The target is homoserine O-acetyltransferase from Liquorilactobacillus.

Target sequence: MKQKLLILNLMPNKLETEKQLNYVFKNNNENLEKTYIYLGTHHFKSIQPQSVKERYRSFKEIKFDYYDGLIVTGAPIEHIPFTEVDYWVEFKQLIEWTKKHCKKALLLCWAAQAGMYCIAKVPKRVCKEKLFGIYELTTYTTQHVLLQGMDDNICMPFSRYSTNEAKDLKPEKFNIIANSSIAGPTIIETKDRQFTFITGHPEYETQTLDQEYQRDLSKKRKIKQPVNYYTGCGNKVINTWSGYSQQLFQNWLGTL

Starting binder sequence: MSEEEKEYLSYSVLYLRDLEEELEDYEEEDAENGIDSSEEIDEAKEMIDKVIDKIFEIIKSRQ

In silico complex, binder last:
């Protein structure tokens, strides 16, 4: 029986993000019926391929349907206050709608921060330096269903100038599943376990941070290399995180 | 300083960083038109960086 998965893709390059998600779904792709959506009030700056335009449905088209899971991607808009984002009202409506129409939701990066703000006004805190690289996570137990099959060396990519702080995540509303001393809380869920928030980019591919770094260098930006990412042998990269990412997504899909 | 004021200053920093990226785009547009604006744009970005640093000092001093 296929799981019905709704995916709100807020990223500008839709096909690249789809590729990233399919990579972390791995063999679970066979068991997923995926529906990609957009928010009608989202004003895209980039032109999308015709195949994307034909496949993506609006939130309003599907609002009477029920889904096993919702995934919301990140968005490249961290500098815009949440309430000033053009699709903010519709995003809030989606979060409320999700409570009654989806068994579970998984929110990534920007969407994690936005979702926690929607639910409990969790503030976003600016960082002096970019959180850029591969960060090891601290887990408080290996007994959590999302951590099944993982050792103590879980790591995840990050690329953002903002964070959330544990003190702003009230324990009566949230459980912190994983943390980083540098990046802050990294895997969080609501008390009822319906919403899971991942503040990093588990879906990033091996070369994604290198591409971001090289782009920033080509624009003469003052930027440090991504931490814990290059091996030091001619900028060679060994992917240390995707196995954990695939396991994390498999575990989450198993809860639907 | 209130939490609202701290949040406003935090978003101001994020916006200033985005403005540096916009200046980079203008530099590229100038170069396409045969205009070398790199010195002017680099100076503007350095000034923005100094403003960002000062904003962080303000936020830190009022925690």
């Amino acid at each position: 029986m296929k799981q019905k998965l709704l995916i709100l893709n807020l990223m500008p390059n839709k096909l690249e993000t789809e590729k990233q998600l399919n990579y972390v779904f791995k063999n679970n792709n066979e068991n997923l019926e995926k529906t990609y959506i957009y928010l009608g009030t989202h004003h895209f700056k980039s032109i999308q391929p015709q195949s994307v335009k034909e496949r993506y449905r609006s939130f309003k088209e599907i609002k009477f349907d029920y889904y096993d899971g919702l995934i919301v991607t990140g968005a490249p808009i961290e500098h815009i206050p949440f309430t000033e984002v053009d699709y903010w009202v519709e995003f809030k409506q989606l979060i409320e709608w999700t409570k009654k129409h989806c068994k579970k939701a998984l929110l990534l990066c920007w969407a994690a921060q936005a979702g926690m703000y929607c639910i409990a006004k969790v503030p976003k805190r600016v960082c002096k330096e970019k959180l850029f690289g591969i960060y090891e996570l601290t887990t408080y137990t290996t007994q959590h269903v999302l951590l099944q099959g993982m050792d103590d060396n879980i790591c995840m990519p990050f690329s953002r100038y903002s964070t959330n702080e544990a003190k702003d995540l009230k324990p009566e509303k949230f459980n912190i599943i994983a943390n980083s001393s540098i990046a802050g809380p990294t895997i969080i869920e609501t008390k009822d376990r319906q919403f899971t928030f991942i503040t990093g980019h588990p879906e990033y591919e091996t070369q994604t941070l290198d591409q971001e770094y090289q782009r920033d260098l080509s624009k003469k930006r003052k930027i440090k290399q991504p931490v814990n990412y290059y091996t030091g042998c001619g900028n060679k990269v060994i992917n240390t995180w995707s196995g954990y990412s695939q396991q994390l997504f498999q575990n989450w899909l198993g809860t639907l | 300083m209130s939490e609202e004021e701290k949040e406003y200053l935090s978003y101001s920093v994020l916006y200033l960083r985005d403005l540096e990226e916009e200046l980079e785009d203008y530099e590229e547009e100038d170069a396409e038109n045969g205009i070398d604006s790199s010195e002017e744009i680099d100076e503007a970005k350095e000034m923005i960086d100094k403003v960002i640093d000062k904003i962080f000092e303000i936020i830190k001093s009022r925690q």

Every structure and every effect on binding described here is a computer prediction, not a measurement.

## Mutant 1: D18N

D18, on the binder's first helix, rests against the target's H79. What happens when D18N removes its charge?

Predicted affinity is essentially unchanged. N18 still lies against H79, which suggests the charge matters little in this setting. The starting design remains the running best.

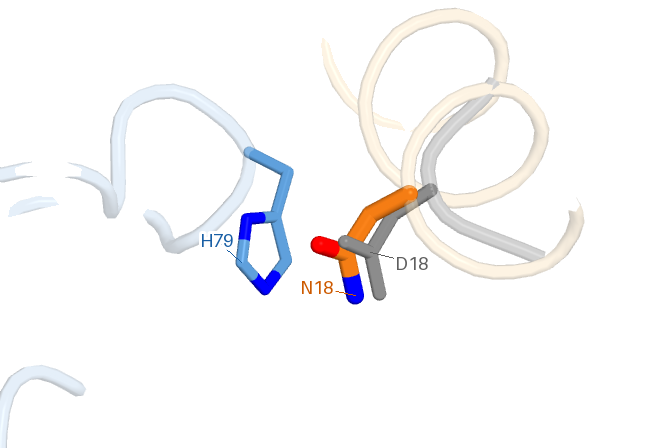
D18N beside the target's H79, with the old side chain in gray, the new one in orange and target residues in blue. The close-ups each come from a single predicted structure, whose polar contacts are dashed; some don't hold up in repeat predictions, and the text doesn't count them.

## Mutant 2: Y15D

Y15, also on the first helix, only grazes the target's H79. Does Y15D make a difference?

The mutant is predicted to bind much more weakly and is dropped. The model cannot place it on the target with confidence, and the tyrosine's faint contact does not explain so large a loss.

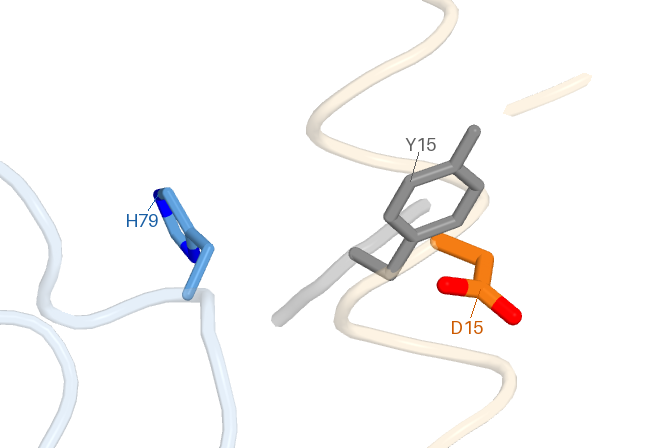
Y15D with the target's H79.

## Mutant 3: L14M and Y15R

Next to Y15, the binder's L14 nestles against the target's E78, H79, V126 and Y161. How does L14M fare together with Y15R?

Predicted affinity increases, and both swaps enter the running best. M14 touches the target's H79, P81, K124 and V126, while R15 forms a salt bridge with its E84. The binder's R17 gains contact with H79, and its Y11 loses the target's H79, I80 and K124.

Pairing with E84 could explain why position 15 accepts arginine but not aspartate, though the gain cannot be assigned to either swap alone.

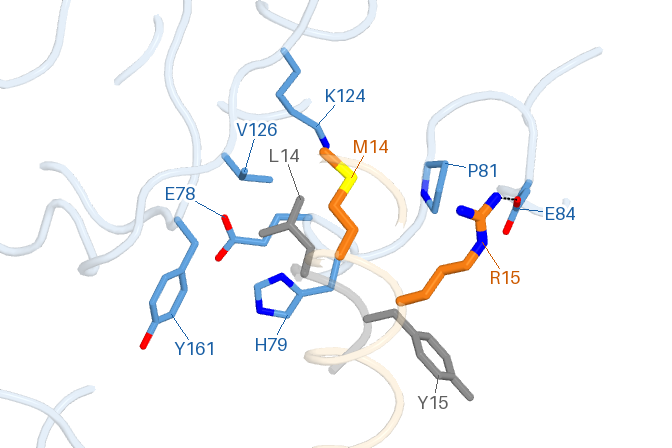
L14M and Y15R among the target's E78, H79, P81, E84, K124, V126 and Y161.

## Mutant 4: E3F and E27Y

Near opposite ends of the first helix, E3 and E27 form salt bridges with the target's R125 and K220, respectively. What if E3F and E27Y put aromatic rings there?

The pair is expected to hurt and is not kept. F3 touches the target's P123, Y27 finds no lasting partner, and the binder's M14 loses the target's V126. The new packing probably fails to repay the lost salt bridges.

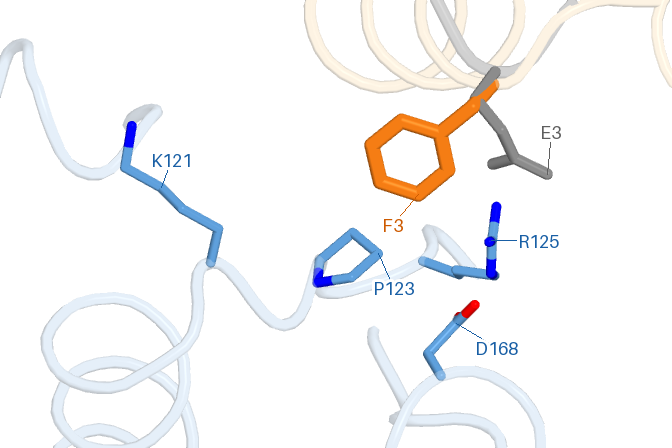
E3F near the target's K121, P123, R125 and D168.

## Mutant 5: E27R

What does E27R do by reversing the charge that faces the target's K220?

Predicted affinity decreases sharply, so E27 stays. R27 sits close to the positive K220, likely turning attraction into repulsion. The binder's M14 and R17 also lose the target's P81 and H79, and its E24 loses a salt bridge to R221. A new hydrogen bond from the binder's K45 to the K220 backbone apparently cannot compensate.

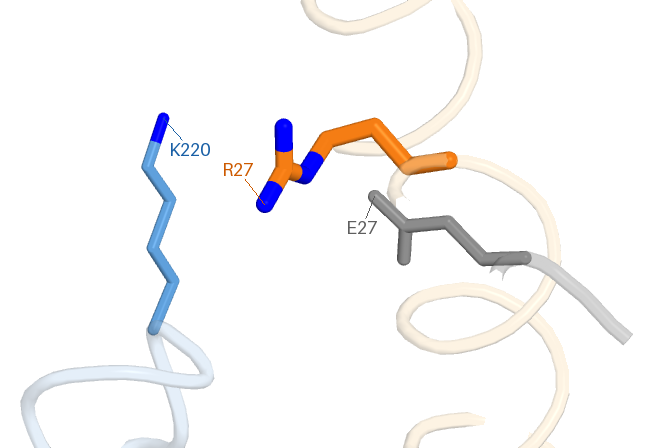
E27R beside the target's K220.

## Mutant 6: S10M and E24W

On the first helix, S10 touches the target's V126, while E24 lies against its K219 and R221 and pairs with R221's charge. How do the bulkier S10M and E24W fare?

By the model, this mutant is far less likely to bind, and it is set aside. No reliable bound arrangement emerges. Crowding or the missing salt bridge could be responsible, but the swaps cannot be separated.

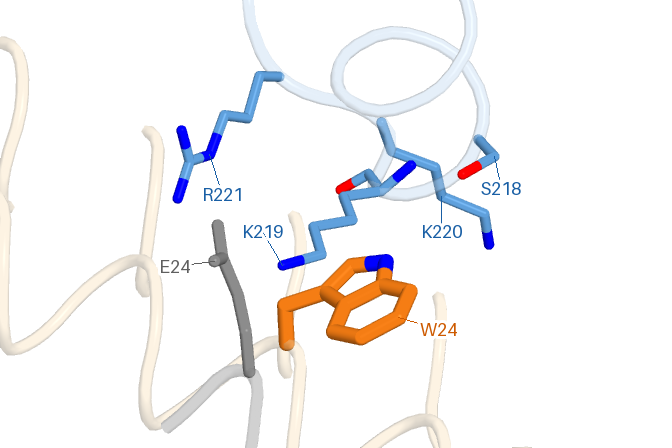
E24W with the target's S218, K219, K220 and R221.

## Mutant 7: D49L and F56I

On the binder's second helix, D49 makes a salt bridge with the target's K222, and F56 covers its V126, C127 and K128. What follows from D49L and F56I?

Binding is predicted to be much weaker, and neither swap is kept. The modelled complex is too uncertain to read contacts from. Leucine cannot pair with a lysine's charge, and isoleucine may cover less of the target's loop than a ring does. Either could matter.

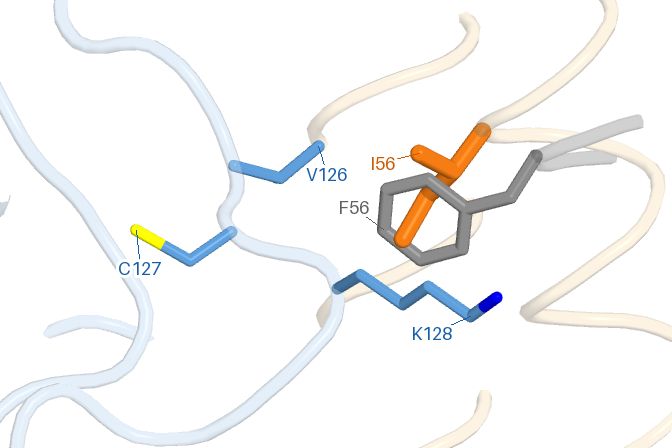
F56I by the target's V126, C127 and K128.

## Mutant 8: E21F and E24F

E21, on the first helix, now only brushes the target's H79 and R221, while E24 holds its salt bridge to R221. What if E21F and E24F make both hydrophobic?

The swaps are expected to hurt greatly and are discarded. F21 meets the target's Y161 and R221, and F24 its K219 and K220. However, the R221 salt bridge is gone, and the binder's E28 loses its own to K219. The binder's M14 and R17 again lose P81 and H79. This positive loop seems to favor acids over rings.

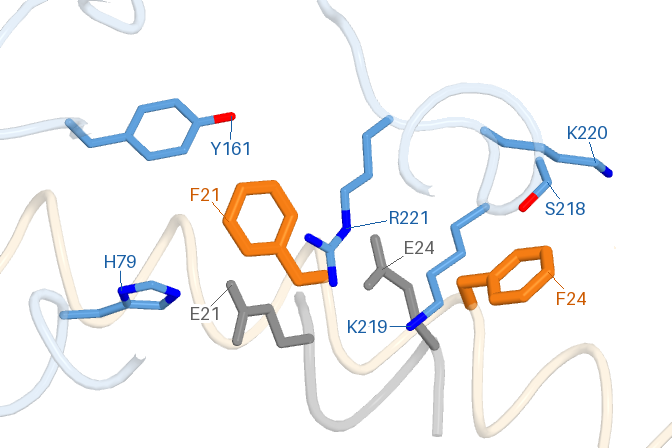
E21F and E24F among the target's H79, Y161 and S218 through R221.

## Mutant 9: S10M and M14Y

The binder's S10 and M14 both touch the target's V126, and M14 also reaches H79, P81 and K124. What comes of enlarging them with S10M and M14Y?

Predicted affinity falls steeply, leaving the running best unchanged. M10 lies against the target's R125 and V126, and Y14 retains methionine's partners while adding a hydrogen bond to the K124 backbone. The binder's Y11 gains a hydrogen bond to the target's E84, but its D49 loses the K222 salt bridge. These mostly added contacts do not readily explain the drop.

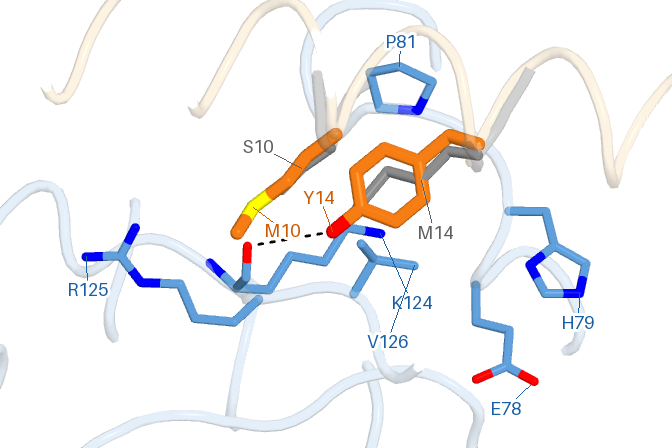
S10M and M14Y with the target's E78, H79, P81, K124, R125 and V126.

## Mutant 10: E21Y

The binder's E21 makes only glancing contact with the target's H79 and R221. How does E21Y do on its own?

The mutant is predicted to bind more weakly, so E21 stays. Y21 leans on R221, and the binder's R17 loses H79. As with phenylalanine here, removing an acid near a positive loop may cost more than the ring provides.

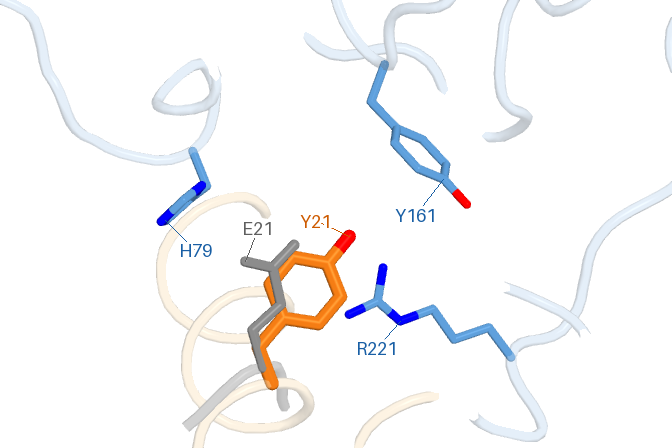
E21Y near the target's H79, Y161 and R221.

## Mutant 11: M14Y and E28L

The binder's M14 sits among the target's H79, P81, K124 and V126, and its E28, late in the first helix, pairs with K219. What is the effect of M14Y with E28L?

Predicted affinity decreases, and both swaps are dropped. Y14 touches the target's E78, H79 and V126, while L28 merely skims S218 and K219. The lost salt bridge is a plausible cause, although tyrosine at 14 may contribute, since both mutants carrying it fall behind.

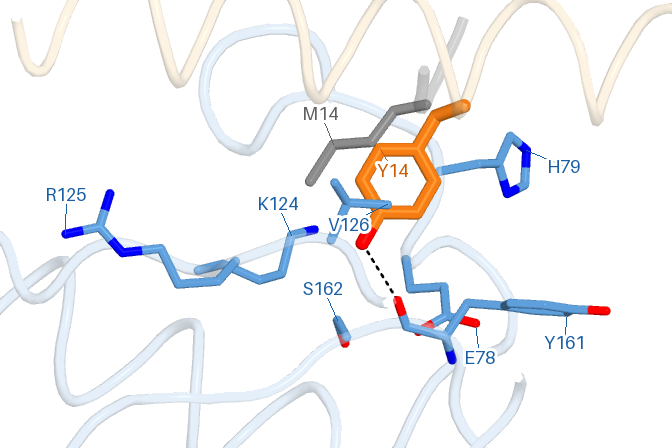
M14Y among the target's E78, H79, K124, R125, V126, Y161 and S162.

## Mutant 12: D18N

With M14 and R15 in place, the binder's D18 is only just in contact with the target's H79 and I80. What does D18N do in this setting?

The mutant is predicted to bind more tightly, and N18 joins the running best. It settles against H79. The same swap was neutral when aspartate already made that contact, so its value probably depends on how the neighboring residues position the helix.

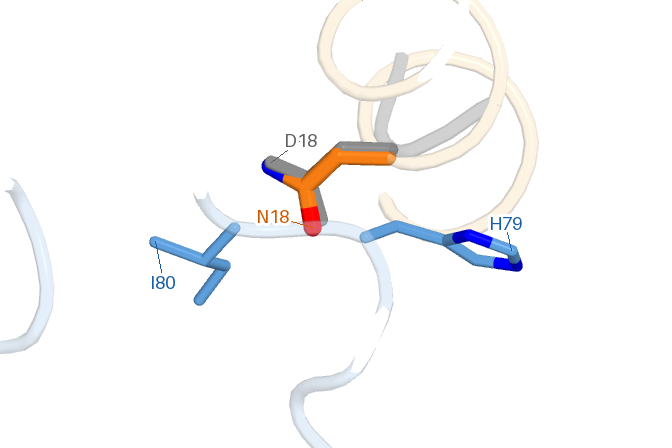
D18N beside the target's H79 and I80.

## Mutant 13: D25W and D42Q

D25 on the first helix forms a salt bridge with the target's K45, and D42 on the second forms one with the target's K220. How do D25W and D42Q fare?

The model makes this mutant less likely to bind, and it is not kept. W25 hardly reaches the target's K45, and Q42 still touches K220 but without pairing charges. Losing either salt bridge could account for the result.

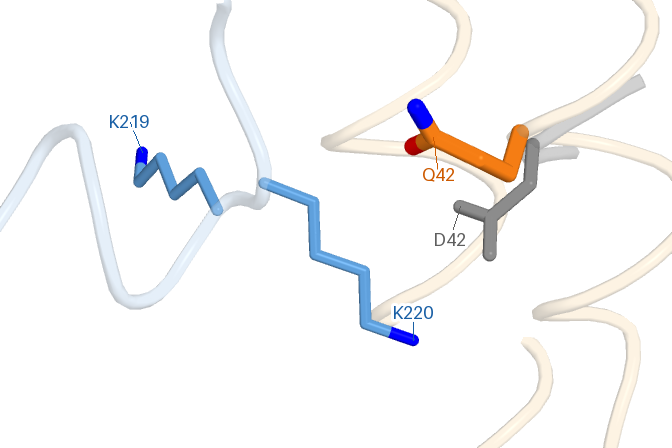
D42Q with the target's K219 and K220.

## Mutant 14: E28D and K45I

The binder's E28 pairs with the target's K219, and the binder's own K45, on the second helix, hydrogen-bonds to the K219 backbone. What happens with E28D and K45I?

The pair is expected to hurt, so the running best stands. D28 scarcely touches K219, and I45 has no consistent target contact. Aspartate may be too short despite keeping the charge, and isoleucine's side chain cannot donate a hydrogen bond.

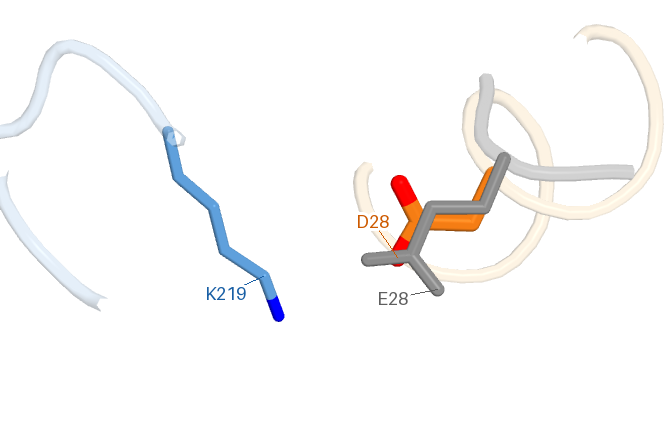
E28D beside the target's K219.

## Mutant 15: S10D and Y11E

On the first helix, S10 rests on the target's V126 and Y11 on its P81. What if S10D and Y11E make both acidic?

Predicted affinity increases, and this becomes the running best. D10 lies against the target's R125 and V126, with a salt bridge to R125 and a hydrogen bond to the V126 backbone. E11 still touches P81. The new polar contacts plausibly outweigh the binder's K6 coming near the like-charged R125, though neither swap is tested alone.

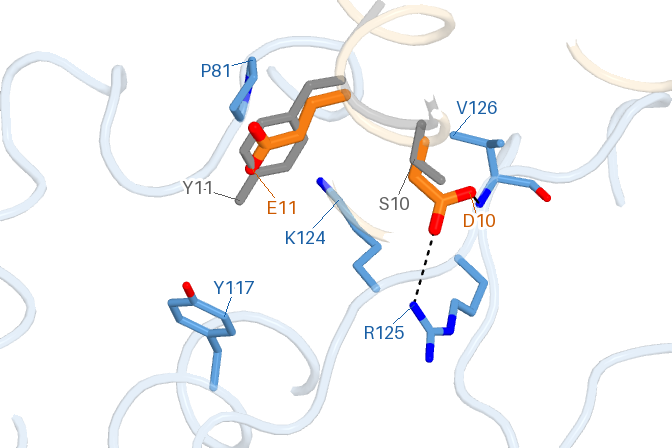
S10D and Y11E among the target's P81, Y117, K124, R125 and V126.

## What the predictions favor

The best design overall is mutant 15, which carries S10D, Y11E, L14M, Y15R and D18N and is predicted to bind much more tightly than the starting binder.

Final binder sequence: MSEEEKEYLDESVMRLRNLEEELEDYEEEDAENGIDSSEEIDEAKEMIDKVIDKIFEIIKSRQ

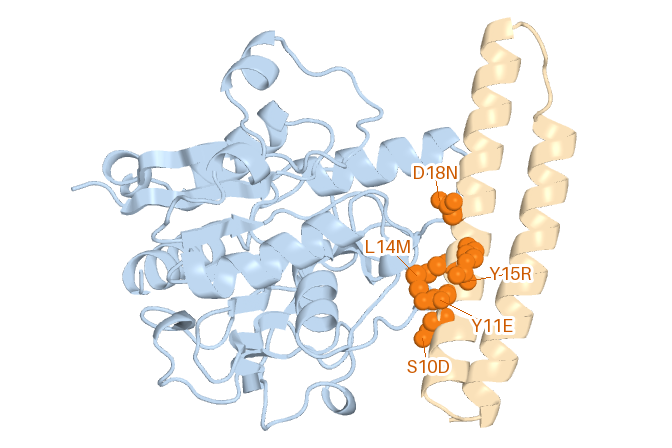
The whole final complex, with the target in pale blue, the binder in pale orange and side chains that differ from the start as orange spheres.

The predictions favor acids facing the target's positive loops. The binder's E3 and D10 pair with R125, E21 and E24 with R221, E27 and D42 with K220, E28 with K219, and E46 with K222. Position 15 instead suits arginine, which reaches the target's E84.

Packing centers on the target's V126 and H79. The binder's hydrophobic V13, M14 and F56 gather around V126, and its neutral amide N18 rests on H79. The binder's R17, never swapped, touches H79 and Y161 and hydrogen-bonds to the target's backbone at C127 and K128.

The predictions argue against aspartate at binder position 15, a positive charge at 27, and trading the acids along the target's K219 to K222 loop for hydrophobic residues. Methionine at 10, tyrosine at 14, a shorter acid at 28 and isoleucine at 45 or 56 also look unfavorable, though each is tried only alongside another swap.